Biochemist: What surface does this nanobody cover on its target, a bacterial PRC-barrel domain-containing protein?

Structural biologist: A patch of strands, loops and helix, with hydrophobic side chains among charged ones. All structures and binding effects here are computed rather than measured.

Biochemist: The target sequence is: MTHERKWQESIQVGFQVFDRDGGAEFGAVRDVCPAGRLELLVNIENGGDHCIPLDAIVDVHSEKVIVDAARLAPAVRHAIAHAHDAERPGL

The starting nanobody is: EVQLVESGGGLVQPGGSLTLSCAASGFPVSSYTMAWYRQAPGKKRELVAFILSNGITMYMDSVKGRFTISRDNAKNSVYLQMNSLRAEDTAVYYCAAYDYDEDEMSWGQGTLVTVSS

The predicted pose of the binder on its target:
């Protein structure tokens, strides 16, 4: 049984989003260039939808978008930092 | 002074090809997100394709597989290769540069592409 590989696709809805400095995925692409703006709409886990400028993207591969989170607005960085809070014991 | 000048538009038959050029001055194209937009008569301007400063490219679904964006840093220019042209590709095509730090778009004056028999 043979399956197609899709490792060279453009950014699409549903791609997982990661910080370049590591860690688990913090979200997924909800929309690409909404209203023609050069941004991604990203759903951040437990943090809602946020726009990420395309210039923060450092790599795209294997249905993943890697961003430099340090370049993002403070509200977006806060949401990323808390994306997995519900998964931690003792909260 | 930032300036973008598009060229290469013209009349072409369906199924034909054109290459658009965008010569930039006042900034290096390698440092900005560069994009092509188009505006058909009576319609709003729409994004076509972009190339990030790190070289990642992306295309809207309507042109994917037919158009290719590229840049030549030595000539400070961006290109749009358009293949398999259709009547719905008829539009004025605009080159744009996005300055993330200033949250500003710079626009060229546009070049007309007409796809007609």
């Amino acid at each position: 049984m043979t399956h197609e590989r899709k490792w060279q696709e453009s950014i699409q809805v549903g791609f997982q989003v990661f910080d370049r400095d590591g860690g688990a995925e913090f979200g997924a692409v909800r929309d690409v260039c909404p209203a023609g703006r050069l941004e991604l709409l990203v759903n951040i886990e437990n943090g809602g939808d946020h726009c990420i400028p395309l210039d923060a993207i450092v790599d795209v591969h294997s249905e993943k978008v890697i961003v430099d989170a340090a370049r993002l607005a403070p509200a977006v960085r806060h949401a990323i930092a808390h994306a997995h809070d519900a998964e931690r014991p003792g909260l | 002074e930032v300036q973008l000048v598009e060229s290469g538009g013209g009349l072409v038959q369906p199924g034909g090809s054109l290459t658009l050029s965008c010569a930039a001055s006042g900034f290096p194209v390698s440092s900005y997100t560069m994009a092509w937009y188009r505006q058909a008569p009576g319609k709003k301007r729409e994004l076509v394709a972009f190339i990030l400063s790190n070289g990642i490219t992306m295309y809207m679904d309507s042109v994917k597989g037919r158009f290719t964006i590229s840049r030549d840093n030595a000539k400070n220019s961006v290109y749009l290769q358009m293949n398999s042209l259709r009547a719905e590709d008829t539009a004025v095509y605009y080159c744009a540069a996005y300055d993330y730090d200033e949250d500003e778009m710079s626009w060229g004056q546009g070049t007309l592409v007409t796809v007609s028999s």

Numbering is sequential along each chain, with no antibody scheme. Each trial edits the best design so far, the parent. Binder Phe50, in CDR2, rests against target Cys33 and Leu54. What happens to binding with F50I?

Structural biologist: It probably stays level, so the parent stands. Ile50 keeps target Leu54 and trades Cys33 for Leu38. Another sizeable hydrophobic side chain apparently suffices.

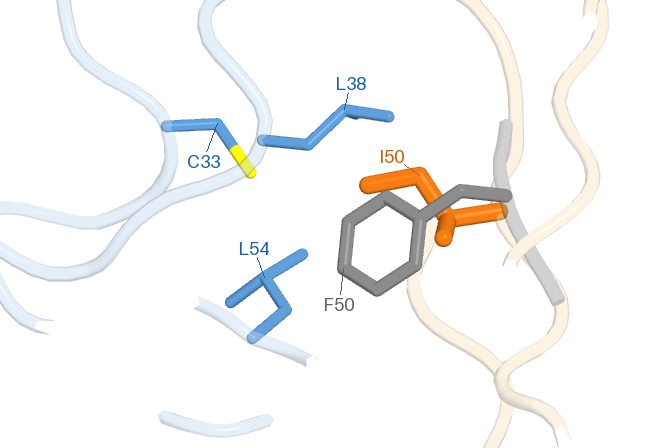
F50I with target Cys33, Leu38 and Leu54, showing the old side chain in gray, the new in orange and the target in blue. Here and below, any dashes link polar atoms that lie close in one sampled model; only those that persist from model to model count as bonds in the text.

Biochemist: Binder Thr57 grazes target Ser10, and binder Asp103 forms a salt bridge with target Arg37. Do T57N and D103W make a better binder?

Structural biologist: No, it's predicted to be no different, and neither is kept. Asn57 brushes target Trp7 and Gln8, and Trp103 skims target Glu39. The salt bridge seems dispensable.

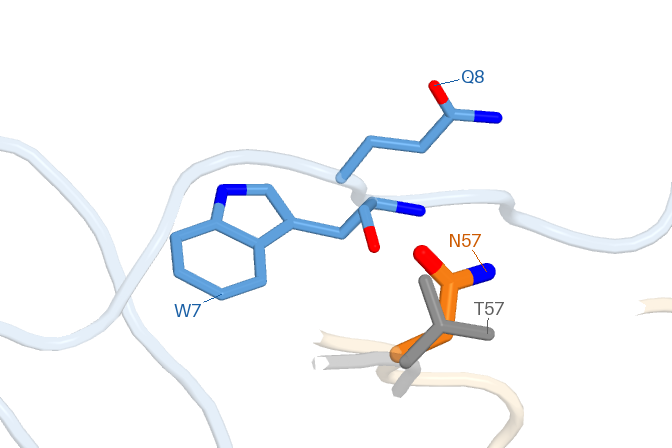
T57N beside target Trp7 and Gln8.

Biochemist: Binder Tyr100, in CDR3, lies against target Pro53 and Asp55. Any benefit from Y100H?

Structural biologist: No predicted benefit or harm, so tyrosine stays. His100 retains only target Pro53, where a smaller ring may be enough.

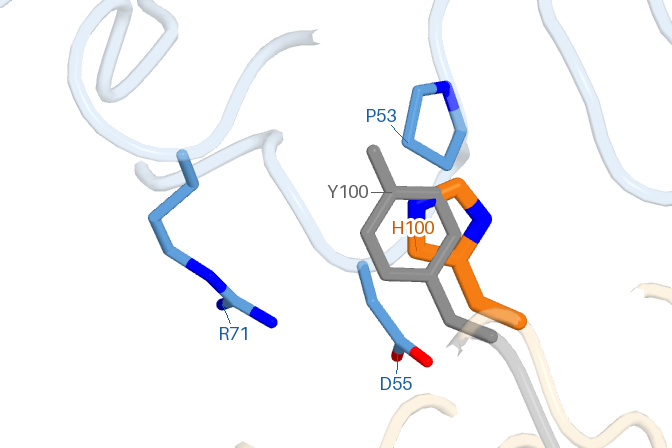
Y100H with target Pro53, Asp55 and Arg71.

Biochemist: D103Y alone replaces the CDR3 aspartate paired with target Arg37. Does it gain or lose affinity?

Structural biologist: It gains predicted affinity and becomes the parent. Tyr103 only grazes target Arg37 and Ala73, but the pose shifts. Binder Ser53 now hydrogen-bonds to target Asp55 and binder Leu52 meets target Trp7, while CDR2 releases target Ile57 and Asp59. The benefit may come from this reseating.

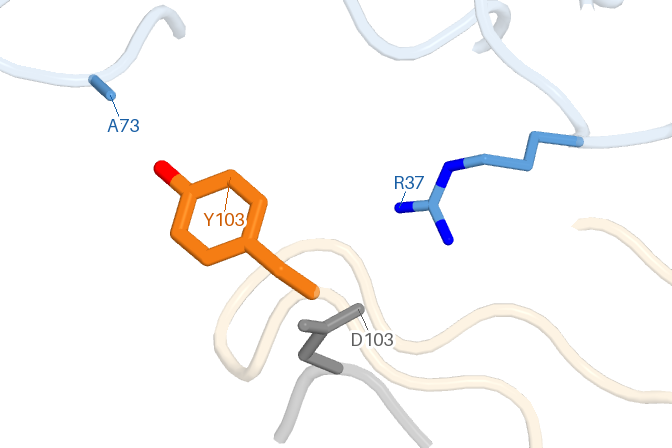
D103Y near target Arg37 and Ala73.

Biochemist: Binder Tyr32, in CDR1, lightly touches target Asp55, while binder Glu102 has no lasting contact. What happens with Y32V and E102I?

Structural biologist: Binding probably deteriorates, so both are dropped. Their own contacts hardly change, though binder Asn54 loses a backbone hydrogen bond to target Arg5. The effect may be indirect, and neither edit can be singled out.

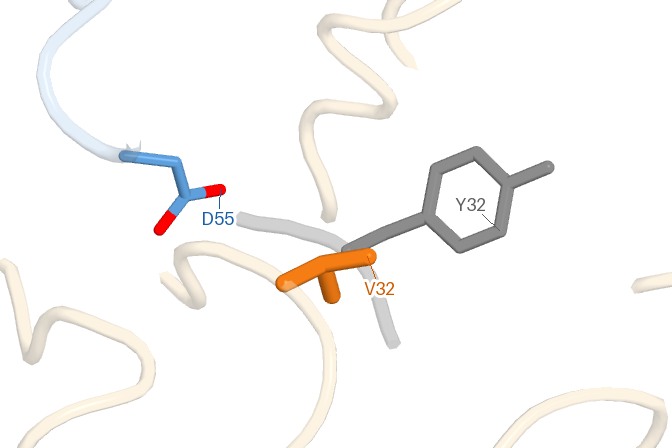
Y32V beside target Asp55.

Biochemist: Binder Ile56, in CDR2, now sits against target Arg5, Lys6 and Trp7. Does I56W make a better binder?

Structural biologist: No, a worse one is predicted. Trp56 keeps target Arg5 and Trp7 but loses Lys6, and binder Asn54 loses its bond to Arg5. The bulky ring may fit this surface poorly.

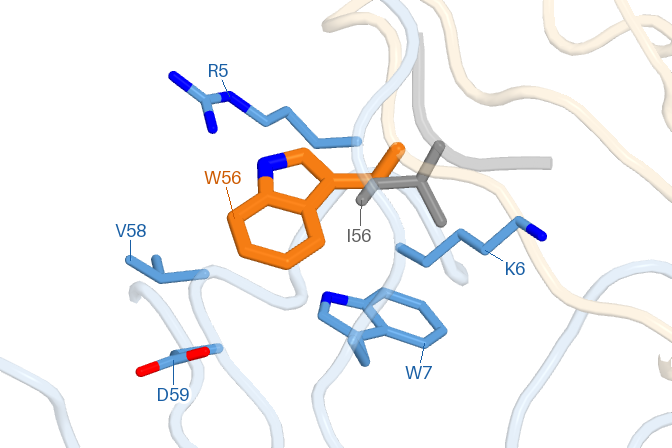
I56W with target Arg5, Lys6 and Trp7.

Biochemist: Binder Phe50 now touches target Leu38 and Leu54, and binder Thr57 bonds backbone to backbone with target Arg5. Any benefit from F50Q with T57Y?

Structural biologist: None. The pair is a large predicted liability, with no reliable pose from which to read contacts. A polar amide may suit those leucines badly, but Tyr57 could contribute.

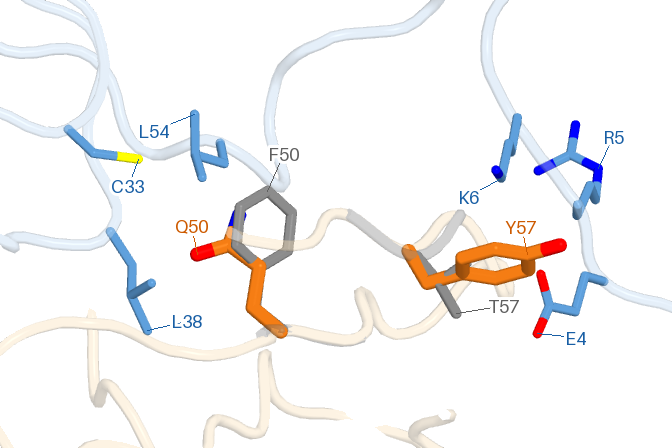
F50Q and T57Y laid onto the parent's pose, with target Arg5, Leu38 and Leu54.

Biochemist: F50N changes only the ring against those target leucines. Does affinity rise or fall?

Structural biologist: Predicted affinity falls sharply, again without a trustworthy pose. Since isoleucine is tolerated and both amide-bearing variants fare badly, this position probably needs hydrophobic packing.

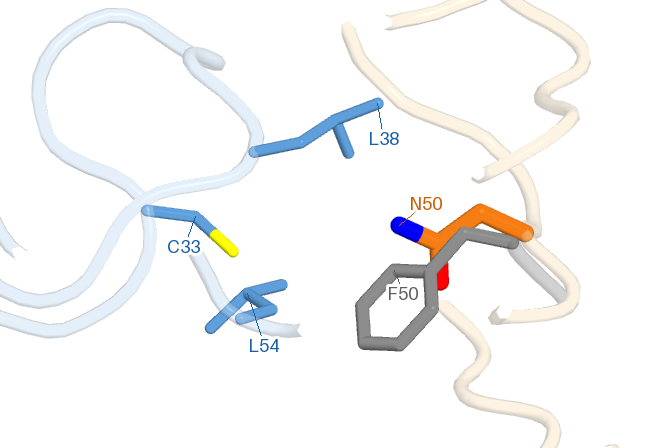
F50N laid onto the parent's pose, with target Cys33, Leu38 and Leu54.

Biochemist: Binder Met105, in CDR3, leans on target Leu38. What happens with M105L?

Structural biologist: Binding probably weakens, so methionine stays. Leu105 still meets Leu38, but binder Ser53 loses its bonds to target Asp55 amid other CDR2 changes. Branched leucine may seat the binder differently from flexible methionine.

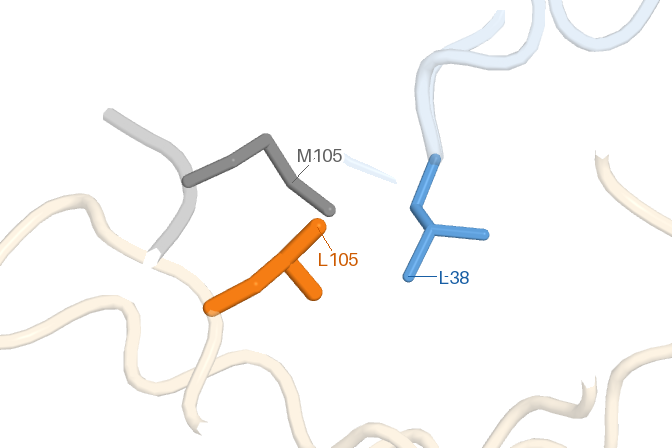
M105L beside target Leu38.

Biochemist: Binder Ile56 contacts target Arg5 through Trp7, and binder Thr57 bonds to Arg5's backbone. Do I56R and T57Q improve the binder?

Structural biologist: No, they're predicted to worsen it. Arg56 retains only target Trp7, and Gln57 merely skims target Arg5 and Lys6. Loosening that stretch probably outweighs new CDR3 contacts with target Pro53, though each edit's share is unclear.

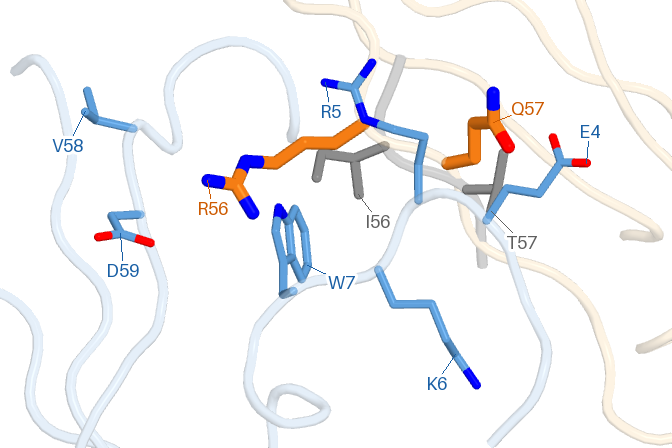
I56R and T57Q with target Arg5, Lys6 and Trp7.

Biochemist: Binder Tyr59 hydrogen-bonds to target Glu4. Binder Tyr98 lies against target Leu38 and Glu39, hydrogen-bonding to the latter. Does Y59S with Y98R gain or lose affinity?

Structural biologist: It gains modelled affinity, and both edits join the parent. Ser59 makes no steady contact, while Arg98 keeps target Leu38. The pose shifts, returning CDR2 to target Cys33, Ile57 and Asp59. Positive charge near target Glu39 may help, but neither edit is tested alone.

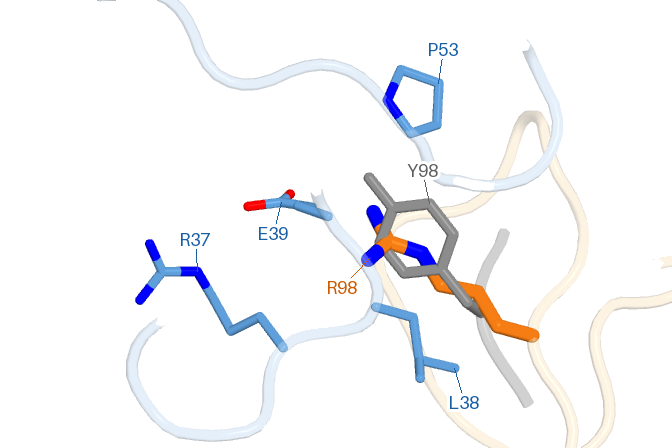
Y98R with target Arg37, Leu38, Glu39 and Pro53.

Biochemist: In this parent, binder Thr57 has no persistent target contact. Any benefit from T57V?

Structural biologist: Neither benefit nor harm is expected, so threonine remains. The similarly sized valine just reaches target Gln8, suggesting that the hydroxyl matters little.

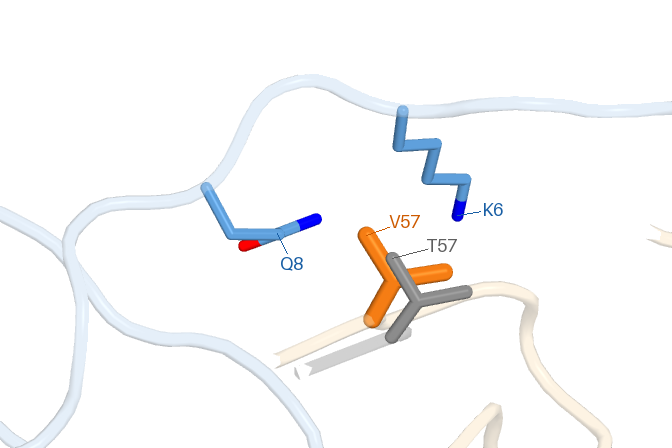
T57V near target Lys6 and Gln8.

Biochemist: Binder Leu52 rests on target Leu54, and binder Ile56 on target Asp59. Which way does affinity go with L52E and I56V?

Structural biologist: Steeply down in the prediction, with no dependable pose. Burying a charge against target Leu54 could be costly, although shortening Ile56 may also matter.

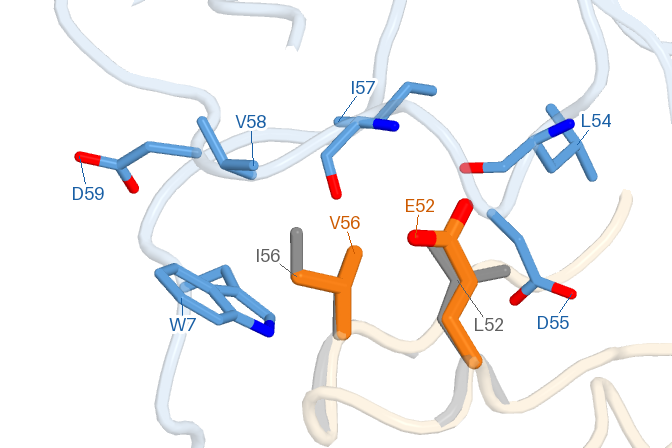
L52E and I56V laid onto the parent's pose, with target Leu54, Asp55 and Asp59.

Biochemist: With binder Ile56 now against target Asp59, what happens when this parent carries I56W?

Structural biologist: Binding probably deteriorates. Trp56 exchanges that contact for target Trp7 and Val60. Tryptophan loses in both parents, which suggests the site prefers isoleucine's compact shape.

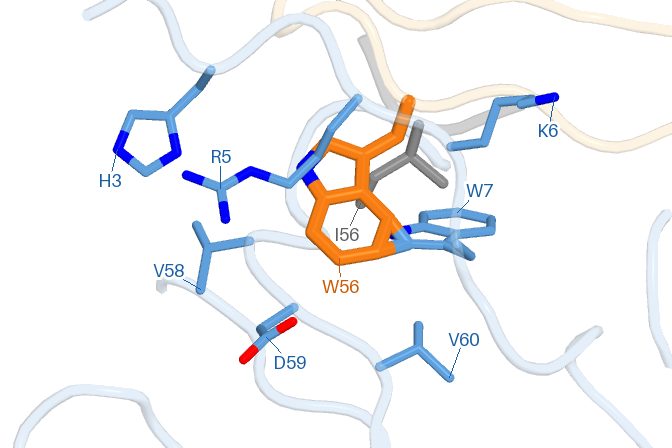
I56W with target Trp7, Asp59 and Val60.

Biochemist: Binder Leu52 touches target Leu54, and binder Arg98 touches target Leu38. Do L52F and R98H make a better binder?

Structural biologist: No, a far worse one is predicted, and its placement is uncertain. Phenylalanine may crowd CDR2, and histidine lacks arginine's reach and dependable charge. Either could be responsible.

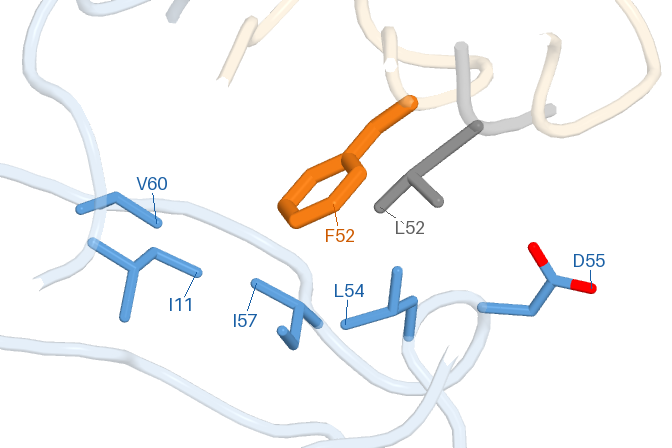
L52F with target Leu54, Asp55 and Ile57.

Biochemist: Any benefit from L52T alone, at that same contact with target Leu54?

Structural biologist: Yes, a predicted benefit, and it's carried forward. Thr52 keeps the contact, while binder Ser53 and Asn54 gain hydrogen bonds to target Asp55. The smaller, uncharged side chain probably lets the loop settle closer.

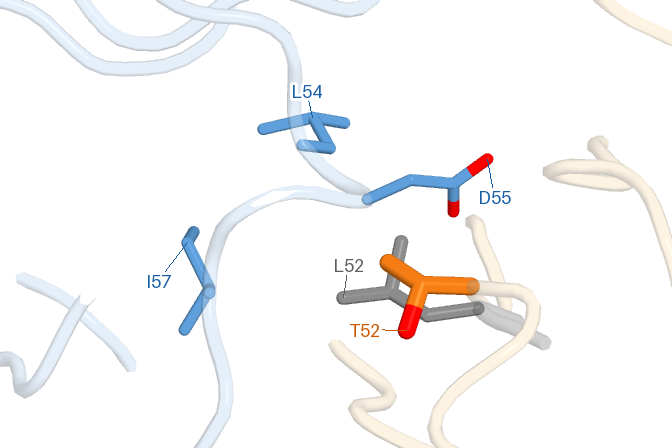
L52T with target Leu54, Asp55 and Ile57.

Biochemist: Binder Thr33, in CDR1, touches target Leu38 and hydrogen-bonds to target Asp55. Does T33Y gain or lose affinity?

Structural biologist: It loses a great deal of predicted affinity. Tyr33 lies against target Leu38, Leu54 and Asp55 without that hydrogen bond. The pose shifts, separating binder Ala35 from Leu38 and breaking CDR2 bonds to target Asp55 and Gln8. The ring is probably too large.

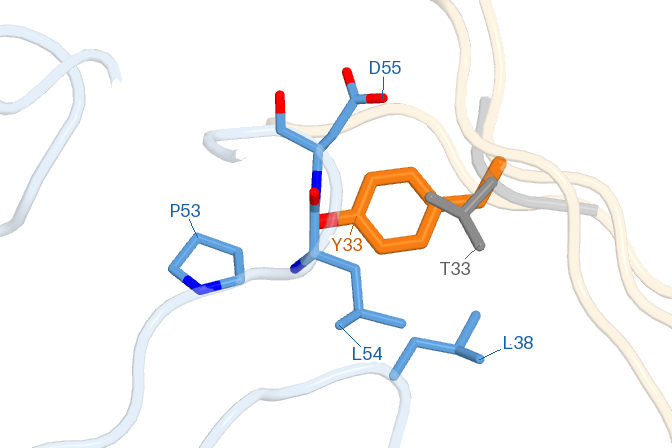
T33Y with target Leu38, Pro53, Leu54 and Asp55.

Biochemist: Which design is best overall?

Structural biologist: The one carrying L52T, Y59S, Y98R and D103Y, predicted to bind far better than the start. Its sequence is: EVQLVESGGGLVQPGGSLTLSCAASGFPVSSYTMAWYRQAPGKKRELVAFITSNGITMSMDSVKGRFTISRDNAKNSVYLQMNSLRAEDTAVYYCAARDYDEYEMSWGQGTLVTVSS

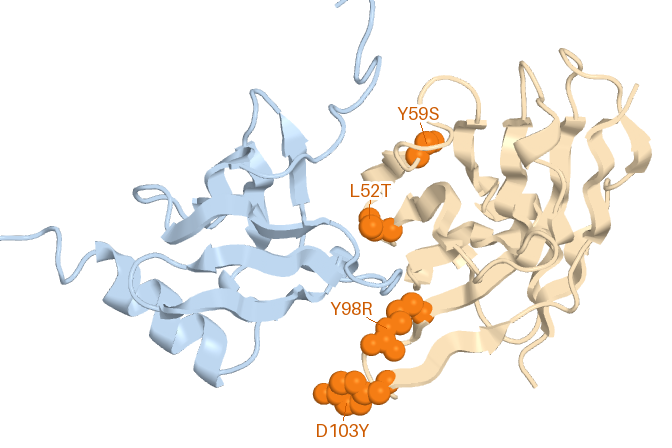
The final complex, with the target pale blue, the binder pale orange and side chains that differ from the start as orange spheres.

Biochemist: What does this target want from a binder?

Structural biologist: The predictions favor covering its hydrophobic patch and hydrogen-bonding alongside it. Target Leu38 is surrounded by binder Thr33, Ala35, Leu47, Arg98, Tyr100 and Met105. Target Leu54 meets binder Phe50 and Thr52, while target Asp55 bonds with binder Thr33, Ser53 and Asn54.

On the binder, they favor a sizeable hydrophobe at 50, small threonines at 33 and 52, isoleucine at 56 and methionine at 105. Arg98, introduced together with Ser59, forms a salt bridge with target Glu39 in the final model. Tyrosine is preferred to aspartate at 103 despite making little contact, and there is room for valine at 57 or histidine at 100.

They argue against polar amides at 50, large rings at 33 or 56, and leucine at 105. Charge or extra bulk at 52 also looks risky, though that evidence comes only from paired edits.